The target is molybdopterin-guanine dinucleotide biosynthesis protein A from Actinomycetes, possibly a single domain of it: MTTAGIVLAGGGARRLSGVDKPQLVVGGKALLRRAVDALAGVSPIVVVGPEREGYPEVVWTVEAERGAGPVAALEAGLARVGDAEFVVVLAGDLAAVTTSTVDRLRAAIGGDDGAVLVDPDGRLQWLIGVWRVAAVRSALPELTGGASLRAVFGGLRMVGVPSEPGESADIDTPEDLDGFSE
The binder is a 67-residue minibinder, and its starting sequence was: SRREEVRREEKKALKRARRKLRKSGKKEVADIRLWLYYRKNGRYHFQFRVVYKDGSIDYIEIIVKVN

Structure prediction before any mutation:
Amino acid sequence: MTTAGIVLAGGGARRLSGVDKPQLVVGGKALLRRAVDALAGVSPIVVVGPEREGYPEVVWTVEAERGAGPVAALEAGLARVGDAEFVVVLAGDLAAVTTSTVDRLRAAIGGDDGAVLVDPDGRLQWLIGVWRVAAVRSALPELTGGASLRAVFGGLRMVGVPSEPGESADIDTPEDLDGFSE
Amino acid sequence: SRREEVRREEKKALKRARRKLRKSGKKEVADIRLWLYYRKNGRYHFQFRVVYKDGSIDYIEIIVKVN
Repeated sequence: MTTAGIVLAGGGARRLSGVDKPQLVVGGKALLRRAVDALAGVSPIVVVGPEREGYPEVVWTVEAERGAGPVAALEAGLARVGDAEFVVVLAGDLAAVTTSTVDRLRAAIGGDDGAVLVDPDGRLQWLIGVWRVAAVRSALPELTGGASLRAVFGGLRMVGVPSEPGESADIDTPEDLDGFSE
Repeated sequence: SRREEVRREEKKALKRARRKLRKSGKKEVADIRLWLYYRKNGRYHFQFRVVYKDGSIDYIEIIVKVN
């Protein structure tokens, strides 16, 4: 069974004080580099967003209309995964995701439509998950602009994978940077 | 197997969810299905998505002790 990866790294609103957040270096590694490295075990690796230097291993694409939201970005990424049965979907601003994160999700999905990371308080991390490509494609709305990820994934059968401490961390404010070293 | 265990516990949880819905008397149910489950601290958490005939959606959690 083949598995592809998608990193959602687009949208001008993914800035932190005017800085391109996927390029922000945390712990010695750009957030985008971290997400791509977490996908080392899958192929192809598709990054949805403006092309950035230093990623010869990925396939770049963009949604048809920039700024149309994460579901439109997901649709664009799904167009590039070929005949993969499964797809790992990651946000481009994750500060702590690793191959172990991805491996646990892949191991958990089995016959379900998706495996999704779940925070200690029960919150689903929609953009830290592994999905059956056919299920997600069938769940996409005809018009993806402005659609919510919950509207796509929330009708699917999912197994939750409990996060390890800090595993789902992202960078949203300058204060978030203080929680990371290296 | 873990899959067989989940299936057995899911069936129990679904019966409890249906009983809870009947007792609530709120709205007529059009569909109910498991949408999220996970295991934590020796318990299964099963969350069922409920679609009522008026199109509204609700979620019911059933927690089942493993074993």
The structures and outcomes here are computed, not measured: each effect comes from comparing modelled interfaces, and no binding has been tested.

The Arg49Tyr variant's engagement with the target was predicted to fade. Arg49 sits on the binder's second strand, where in the starting design it made only light contact with the target's Gly154 and Gly155. With tyrosine there, the model no longer placed the binder with confidence, so the new contacts cannot be read. The change swapped a long, charged side chain for an aromatic one, and the loss may reflect the missing positive charge, though the contacts do not show it. The starting design stayed the current lead.

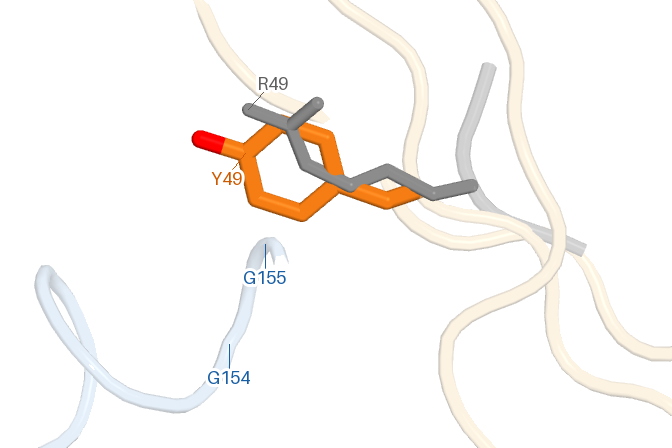
Close-up of Arg49Tyr on the binder beside target residues Gly154 and Gly155, with the old side chain in gray, the new one in orange and the target in blue. In every panel, a dashed line is a polar contact in that particular model; the description keeps to bonds found in a majority of the models.

The binder was next changed by Tyr37Phe/Arg49Lys. What followed for predicted binding was severe impairment. Tyr37 lies on the first strand, at the heart of the interface. In the current lead it hydrogen-bonded to the target's Asp112, lay against Asp112, Met158 and Val159, and paired through its backbone with Met158 and Gly160. Phenylalanine keeps the ring but has no hydroxyl, so it cannot make the side-chain hydrogen bond to Asp112. That is a plausible cause of the loss, but Arg49Lys came with it, and the two cannot be separated. The variant's placement was also uncertain, so its contacts were not available. The current lead was unchanged.

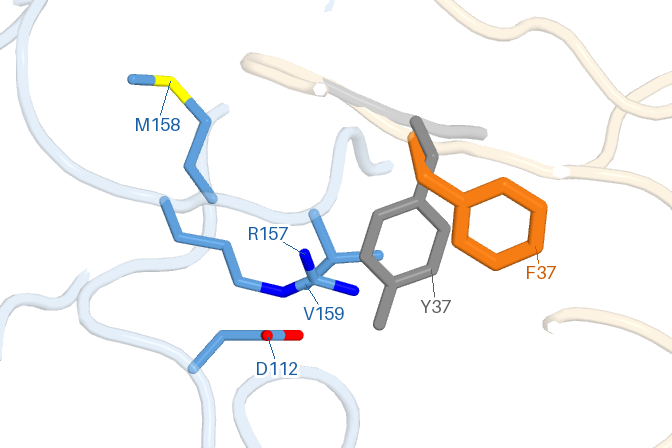
Close-up of Tyr37Phe on the binder, with target residues Asp112, Arg157, Met158 and Val159.

Entry for Glu10Phe: relative to the current lead, predicted binding deteriorated sharply. Glu10 is on the binder's first helix, away from the strands, and it formed a salt bridge with the target's Arg157. Phenylalanine carries no charge and cannot form that bridge. The model gave no trustworthy placement for this variant, so it is unclear what the ring would have touched instead. The likeliest reading is that losing a negative charge opposite an arginine was costly. The change was dropped.

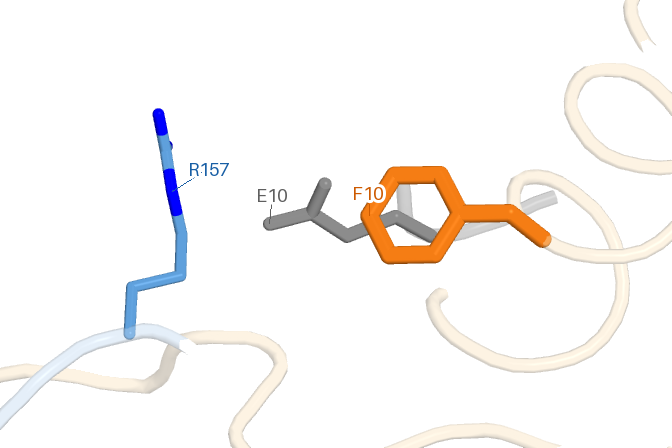
Close-up of Glu10Phe on the binder, with target residue Arg157.

What Trp35Phe/Tyr38Trp did to predicted binding was strengthen it, by a large margin. Both positions are on the first strand. Phe35 kept every contact recorded for Trp35: it lay against the target's Leu124, Trp126, Gly154 and Met158, and its backbone still paired with Met158. At position 38 the tyrosine had touched only Gly160, whereas the tryptophan also reached Val118 and Gly122. A larger aromatic surface covering more of the target may explain part of the gain, but the changes were made together and neither can claim it alone. This variant became the current lead, so the changes that follow were made with Phe35 and Trp38 in place.

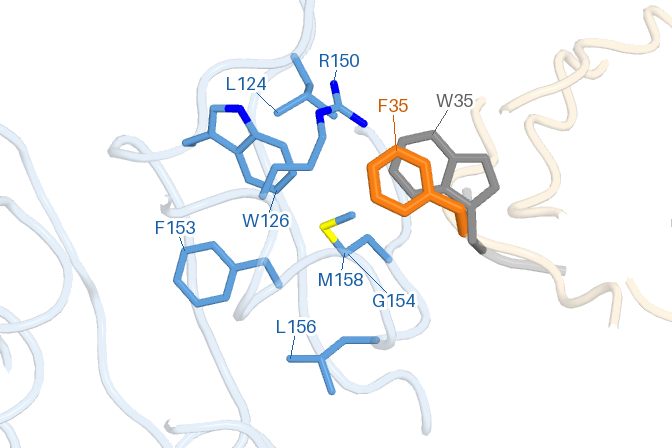
Close-up of Trp35Phe on the binder, with target residues Leu124, Trp126, Arg150, Phe153, Gly154, Leu156 and Met158.

By the model's account, Phe35Leu greatly weakened the interface with the target. In the current lead, Phe35 was nestled among Leu124, Trp126, Gly154 and Met158. Leucine is also hydrophobic, but it is smaller and has no aromatic ring. The prediction lost its confident placement, so the replacement's contacts are unknown. The result suggests that greasiness alone is not enough here and that a flat ring matters. Phe35 was retained.

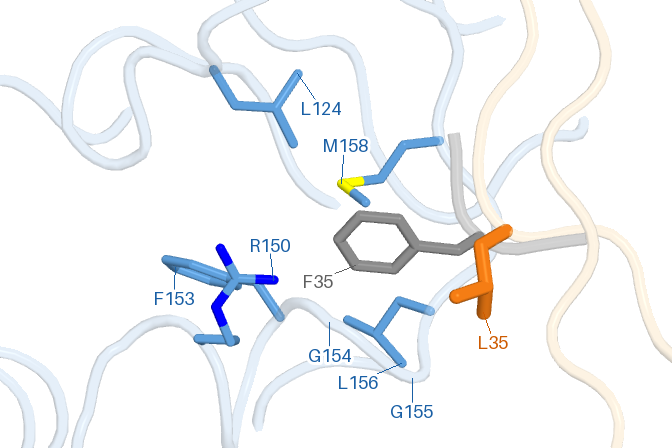
Close-up of Phe35Leu on the binder, with target residues Leu124, Arg150, Phe153, Gly154, Gly155, Leu156 and Met158.

The Leu36Val variant's engagement with the target was expected to fade. Leu36, next along the first strand, rested against Leu124 and Met158. Valine kept both and added Val159, so the local contacts do not account for the decline. Elsewhere, Arg49 lost a hydrogen bond to the backbone of the target's Gly154, which may have contributed. The current lead kept its leucine.

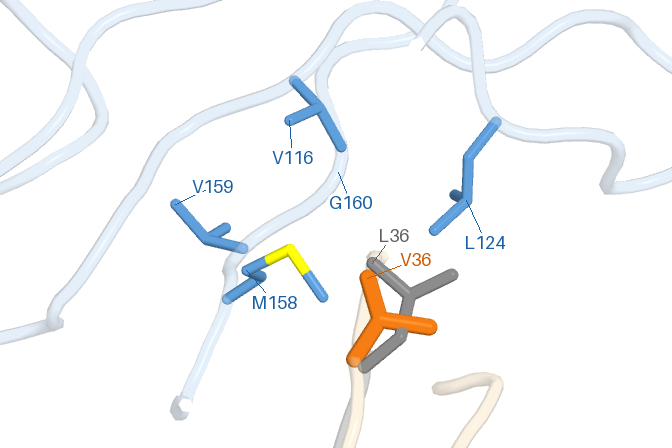
Close-up of Leu36Val on the binder, with target residues Val116, Leu124, Met158, Val159 and Gly160.

The binder was then changed by Gln47Glu. What followed for predicted binding was a large enhancement. Position 47 is on the second strand, and neither the glutamine nor the glutamate held a steady contact with the target. The one recorded gain was elsewhere, where Phe35 came to lie against the target's Arg150. The change adds a negative charge, and this face of the target carries arginines, so a general electrostatic benefit is possible. The contacts themselves do not explain so large an effect. The variant became the current lead, with Glu47 joining Phe35 and Trp38.

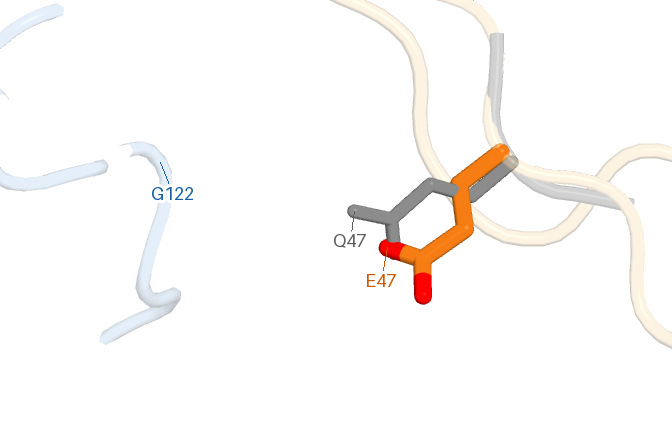
Close-up of Gln47Glu on the binder, with target residue Gly122.

Entry for Leu36Ala: relative to the current lead, predicted binding deteriorated. Leu36 now touched Val118, Leu124 and Met158, and alanine kept only Leu124. There was some compensation, as Trp38 gained Leu124 and Tyr59 hydrogen-bonded to the backbone of Gly154. Against that, Phe35 lost Arg150, Trp38 lost Gly122 and Arg49 lost Gly154. The simplest inference is that alanine is too small to fill the space leucine occupied. The change was not kept.

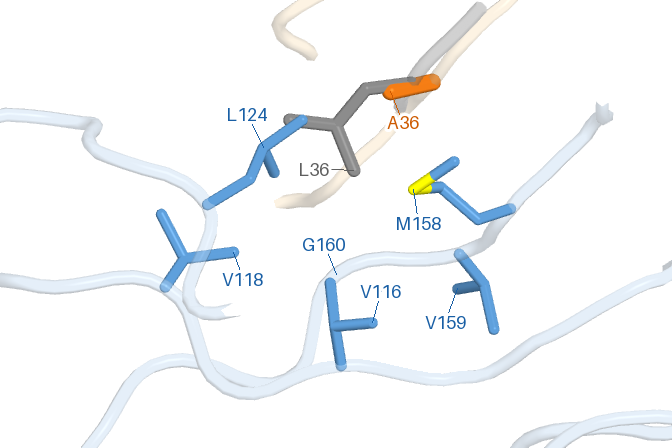
Close-up of Leu36Ala on the binder, with target residues Val116, Val118, Leu124, Met158, Val159 and Gly160.

What Leu36Ile did to predicted binding was weaken it severely. Isoleucine has the same atoms as leucine in a different arrangement, and it met more of the target locally: Leu124, Met158, Val159 and Gly160, though no longer Val118. The damage appeared in its neighbors, since Phe35 lost Arg150 and Trp38 lost both Val118 and Gly122. Because size and greasiness were unchanged, the shape of the side chain is the likely issue. The current lead stood.

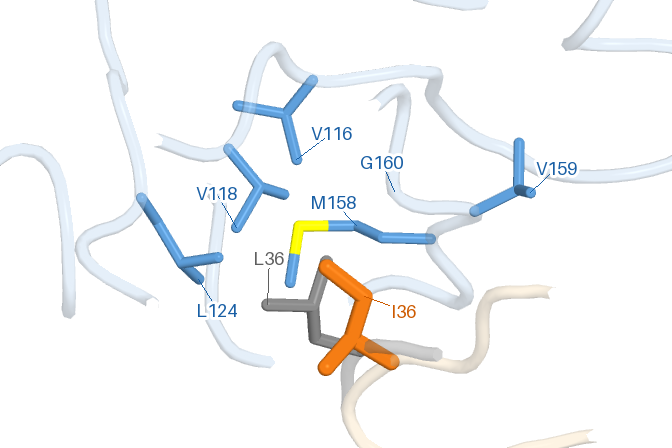
Close-up of Leu36Ile on the binder, with target residues Val116, Val118, Leu124, Met158, Val159 and Gly160.

By the model's account, Glu10Lys greatly weakened the interface with the target. This returned to the helix position whose glutamate bridged to Arg157. Lysine reverses the charge, putting a positive group near a positive one, where repulsion would be expected in place of attraction. Confidence in the placement was lost, so no replacement contacts can be described. Glu10 remained.

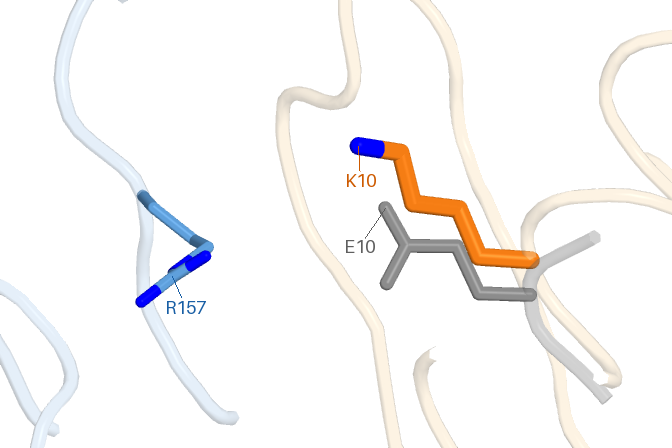
Close-up of Glu10Lys on the binder, with target residue Arg157.

The Arg49Tyr/Tyr59Glu variant's engagement with the target was predicted to fade badly. Tyr49 kept contact with Gly154 and added a hydrogen bond to its backbone. On the third strand, Tyr59 had hydrogen-bonded to Arg150 and lain against it, and Glu59 formed a salt bridge with that same arginine. Both new side chains therefore had reasonable local partners. Yet Phe35 lost Leu124, Trp126 and Arg150, and that disruption is the likelier source of the loss. Which change caused it cannot be told. Neither was carried forward.

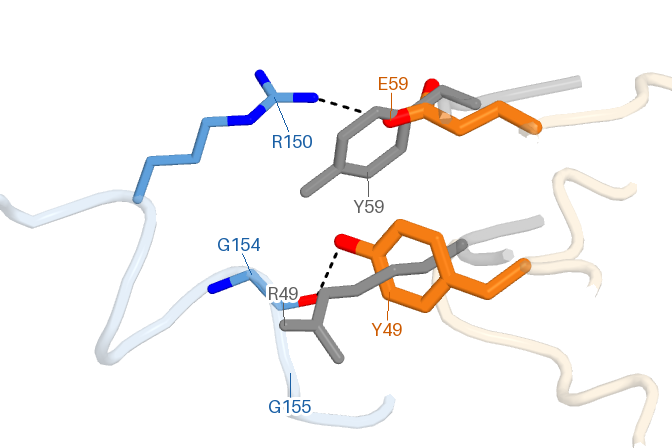
Close-up of Arg49Tyr on the binder, from the variant that also carries Tyr59Glu, with target residues Arg150, Gly154 and Gly155.

The binder was changed by Leu34Ala/Lys40Arg. What followed for predicted binding was no clear net effect. Both positions are toward the ends of the first strand. Residue 34 made only slight contact with Leu156 and Arg157, whether leucine or alanine. Arg40 gained a hydrogen bond to the backbone of the target's Pro120, where Lys40 had held no steady contact, and Tyr37 newly touched Arg157. Meanwhile Tyr59 lost its hydrogen bond to Arg150. These gains and losses may have offset each other. The current lead was left as it was.

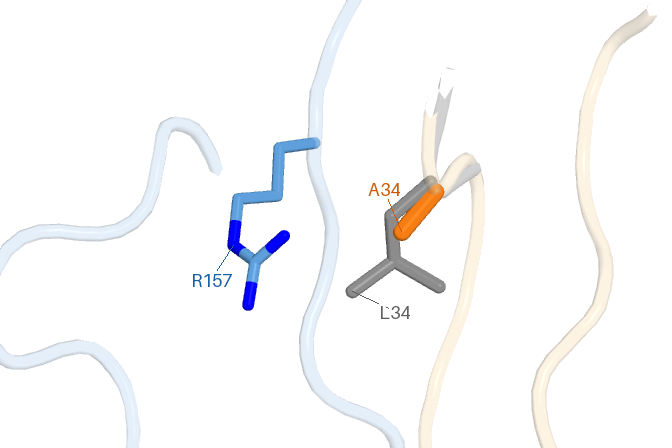
Close-up of Leu34Ala on the binder, from the variant that also carries Lys40Arg, with target residue Arg157.

Entry for Leu36Ala/Arg39Glu: relative to the current lead, predicted binding deteriorated. Ala36 again kept Leu124 and lost Val118 and Met158. Residue 39 only grazed Pro162, before and after its charge was reversed. Trp38 gained Leu124 and Lys40 gained a hydrogen bond to the backbone of Pro120, while Phe35 lost Arg150. Leu36Ala alone had also been unfavorable, so the smaller side chain probably accounts for much of this, and the part played by Arg39Glu stays unresolved. The pair was set aside.

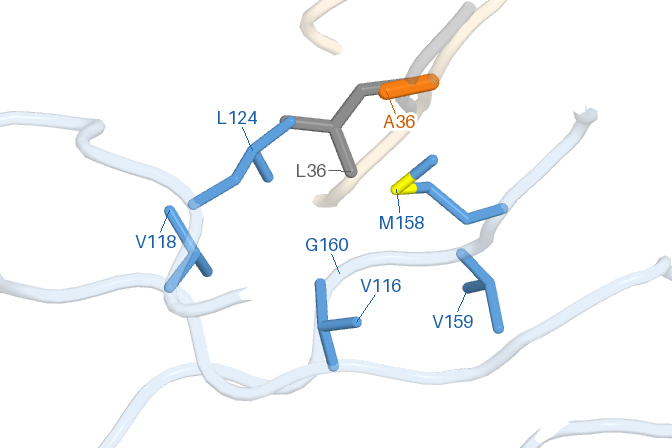
Close-up of Leu36Ala on the binder, from the variant that also carries Arg39Glu, with target residues Val116, Val118, Leu124, Met158, Val159 and Gly160.

What Leu36Ala/Tyr59Phe did to predicted binding was weaken it severely. The alanine left the same gap at position 36. Phe59 still lay against Arg150 but, lacking a hydroxyl, could not hydrogen-bond to it. Phe35 lost Arg150, Trp38 exchanged Gly122 for Leu124, and Arg49 lost Gly154. The fall was larger than for Leu36Ala alone, which hints that the tyrosine's hydroxyl is useful, though Tyr59Phe was never modelled by itself. The current lead kept both original residues.

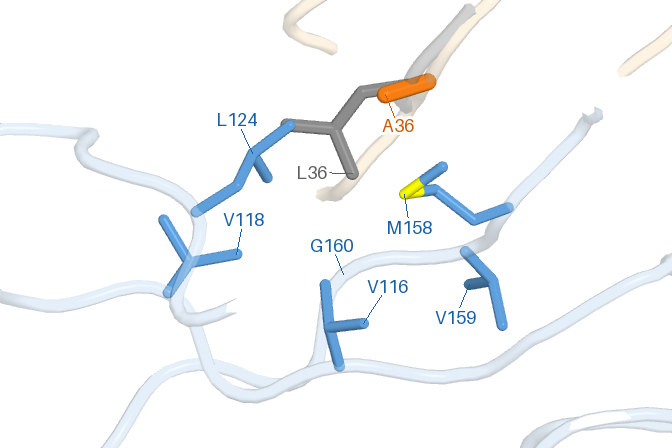
Close-up of Leu36Ala on the binder, from the variant that also carries Tyr59Phe, with target residues Val116, Val118, Leu124, Met158, Val159 and Gly160.

By the model's account, Trp38Thr/Tyr59Glu greatly weakened the interface with the target. Trp38 had covered Val118, Gly122 and Gly160, while the much smaller threonine touched only Pro162. Glu59 found no steady partner this time, so the contacts with Arg150 were lost, and Phe35 again gave up Leu124, Trp126 and Arg150. Losing the broad aromatic surface at position 38 is a probable contributor, but its share cannot be separated from that of Tyr59Glu. The change was not adopted.

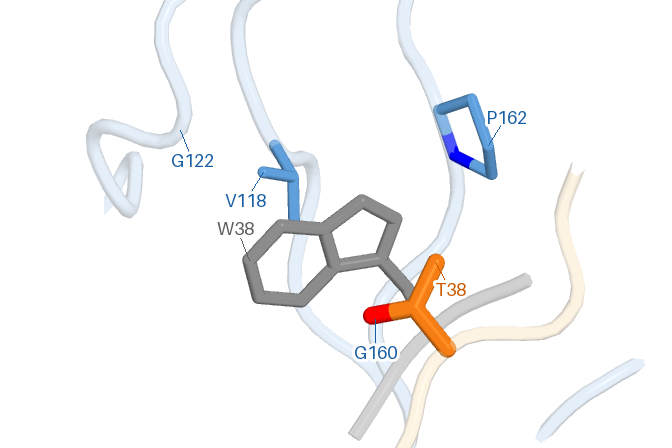
Close-up of Trp38Thr on the binder, from the variant that also carries Tyr59Glu, with target residues Val118, Gly122, Gly160 and Pro162.

The best design overall was therefore the starting binder with Trp35Phe, Tyr38Trp and Gln47Glu, predicted to bind far better than the original: SRREEVRREEKKALKRARRKLRKSGKKEVADIRLFLYWRKNGRYHFEFRVVYKDGSIDYIEIIVKVN

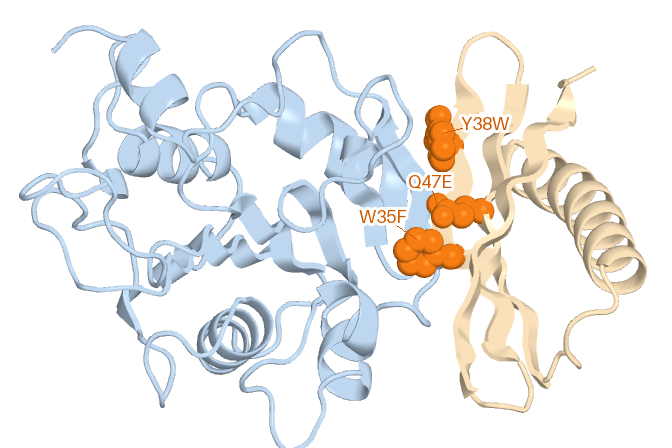
The whole final complex, with the target in pale blue, the binder in pale orange and the side chains that differ from the start shown as orange spheres.

The predictions favor a binder whose first strand carries most of the interface. Position 35 wants an aromatic side chain among Leu124, Trp126, Gly154 and Met158; phenylalanine served well and leucine did not. Position 36 wants leucine specifically, as valine, isoleucine and alanine were all predicted to be worse. Tyr37 is best kept for its hydrogen bond to Asp112, although its one replacement was modelled alongside another change. Position 38 appears to favor tryptophan, which spans Val118, Gly122 and Gly160, with the same caution about paired changes. On the helix, position 10 needs a negative charge facing Arg157, and neither a neutral ring nor a positive charge was tolerated. Glutamate at position 47 is favored for reasons the contacts do not reveal. Arg49, near Gly154, and Tyr59, at Arg150, are safest left alone: every variant that altered either was predicted to be worse, though most carried a second change. Above all, a new local contact should not be taken as proof of a better interface, because several variants gained one while the contacts around Phe35 and Trp38 came apart.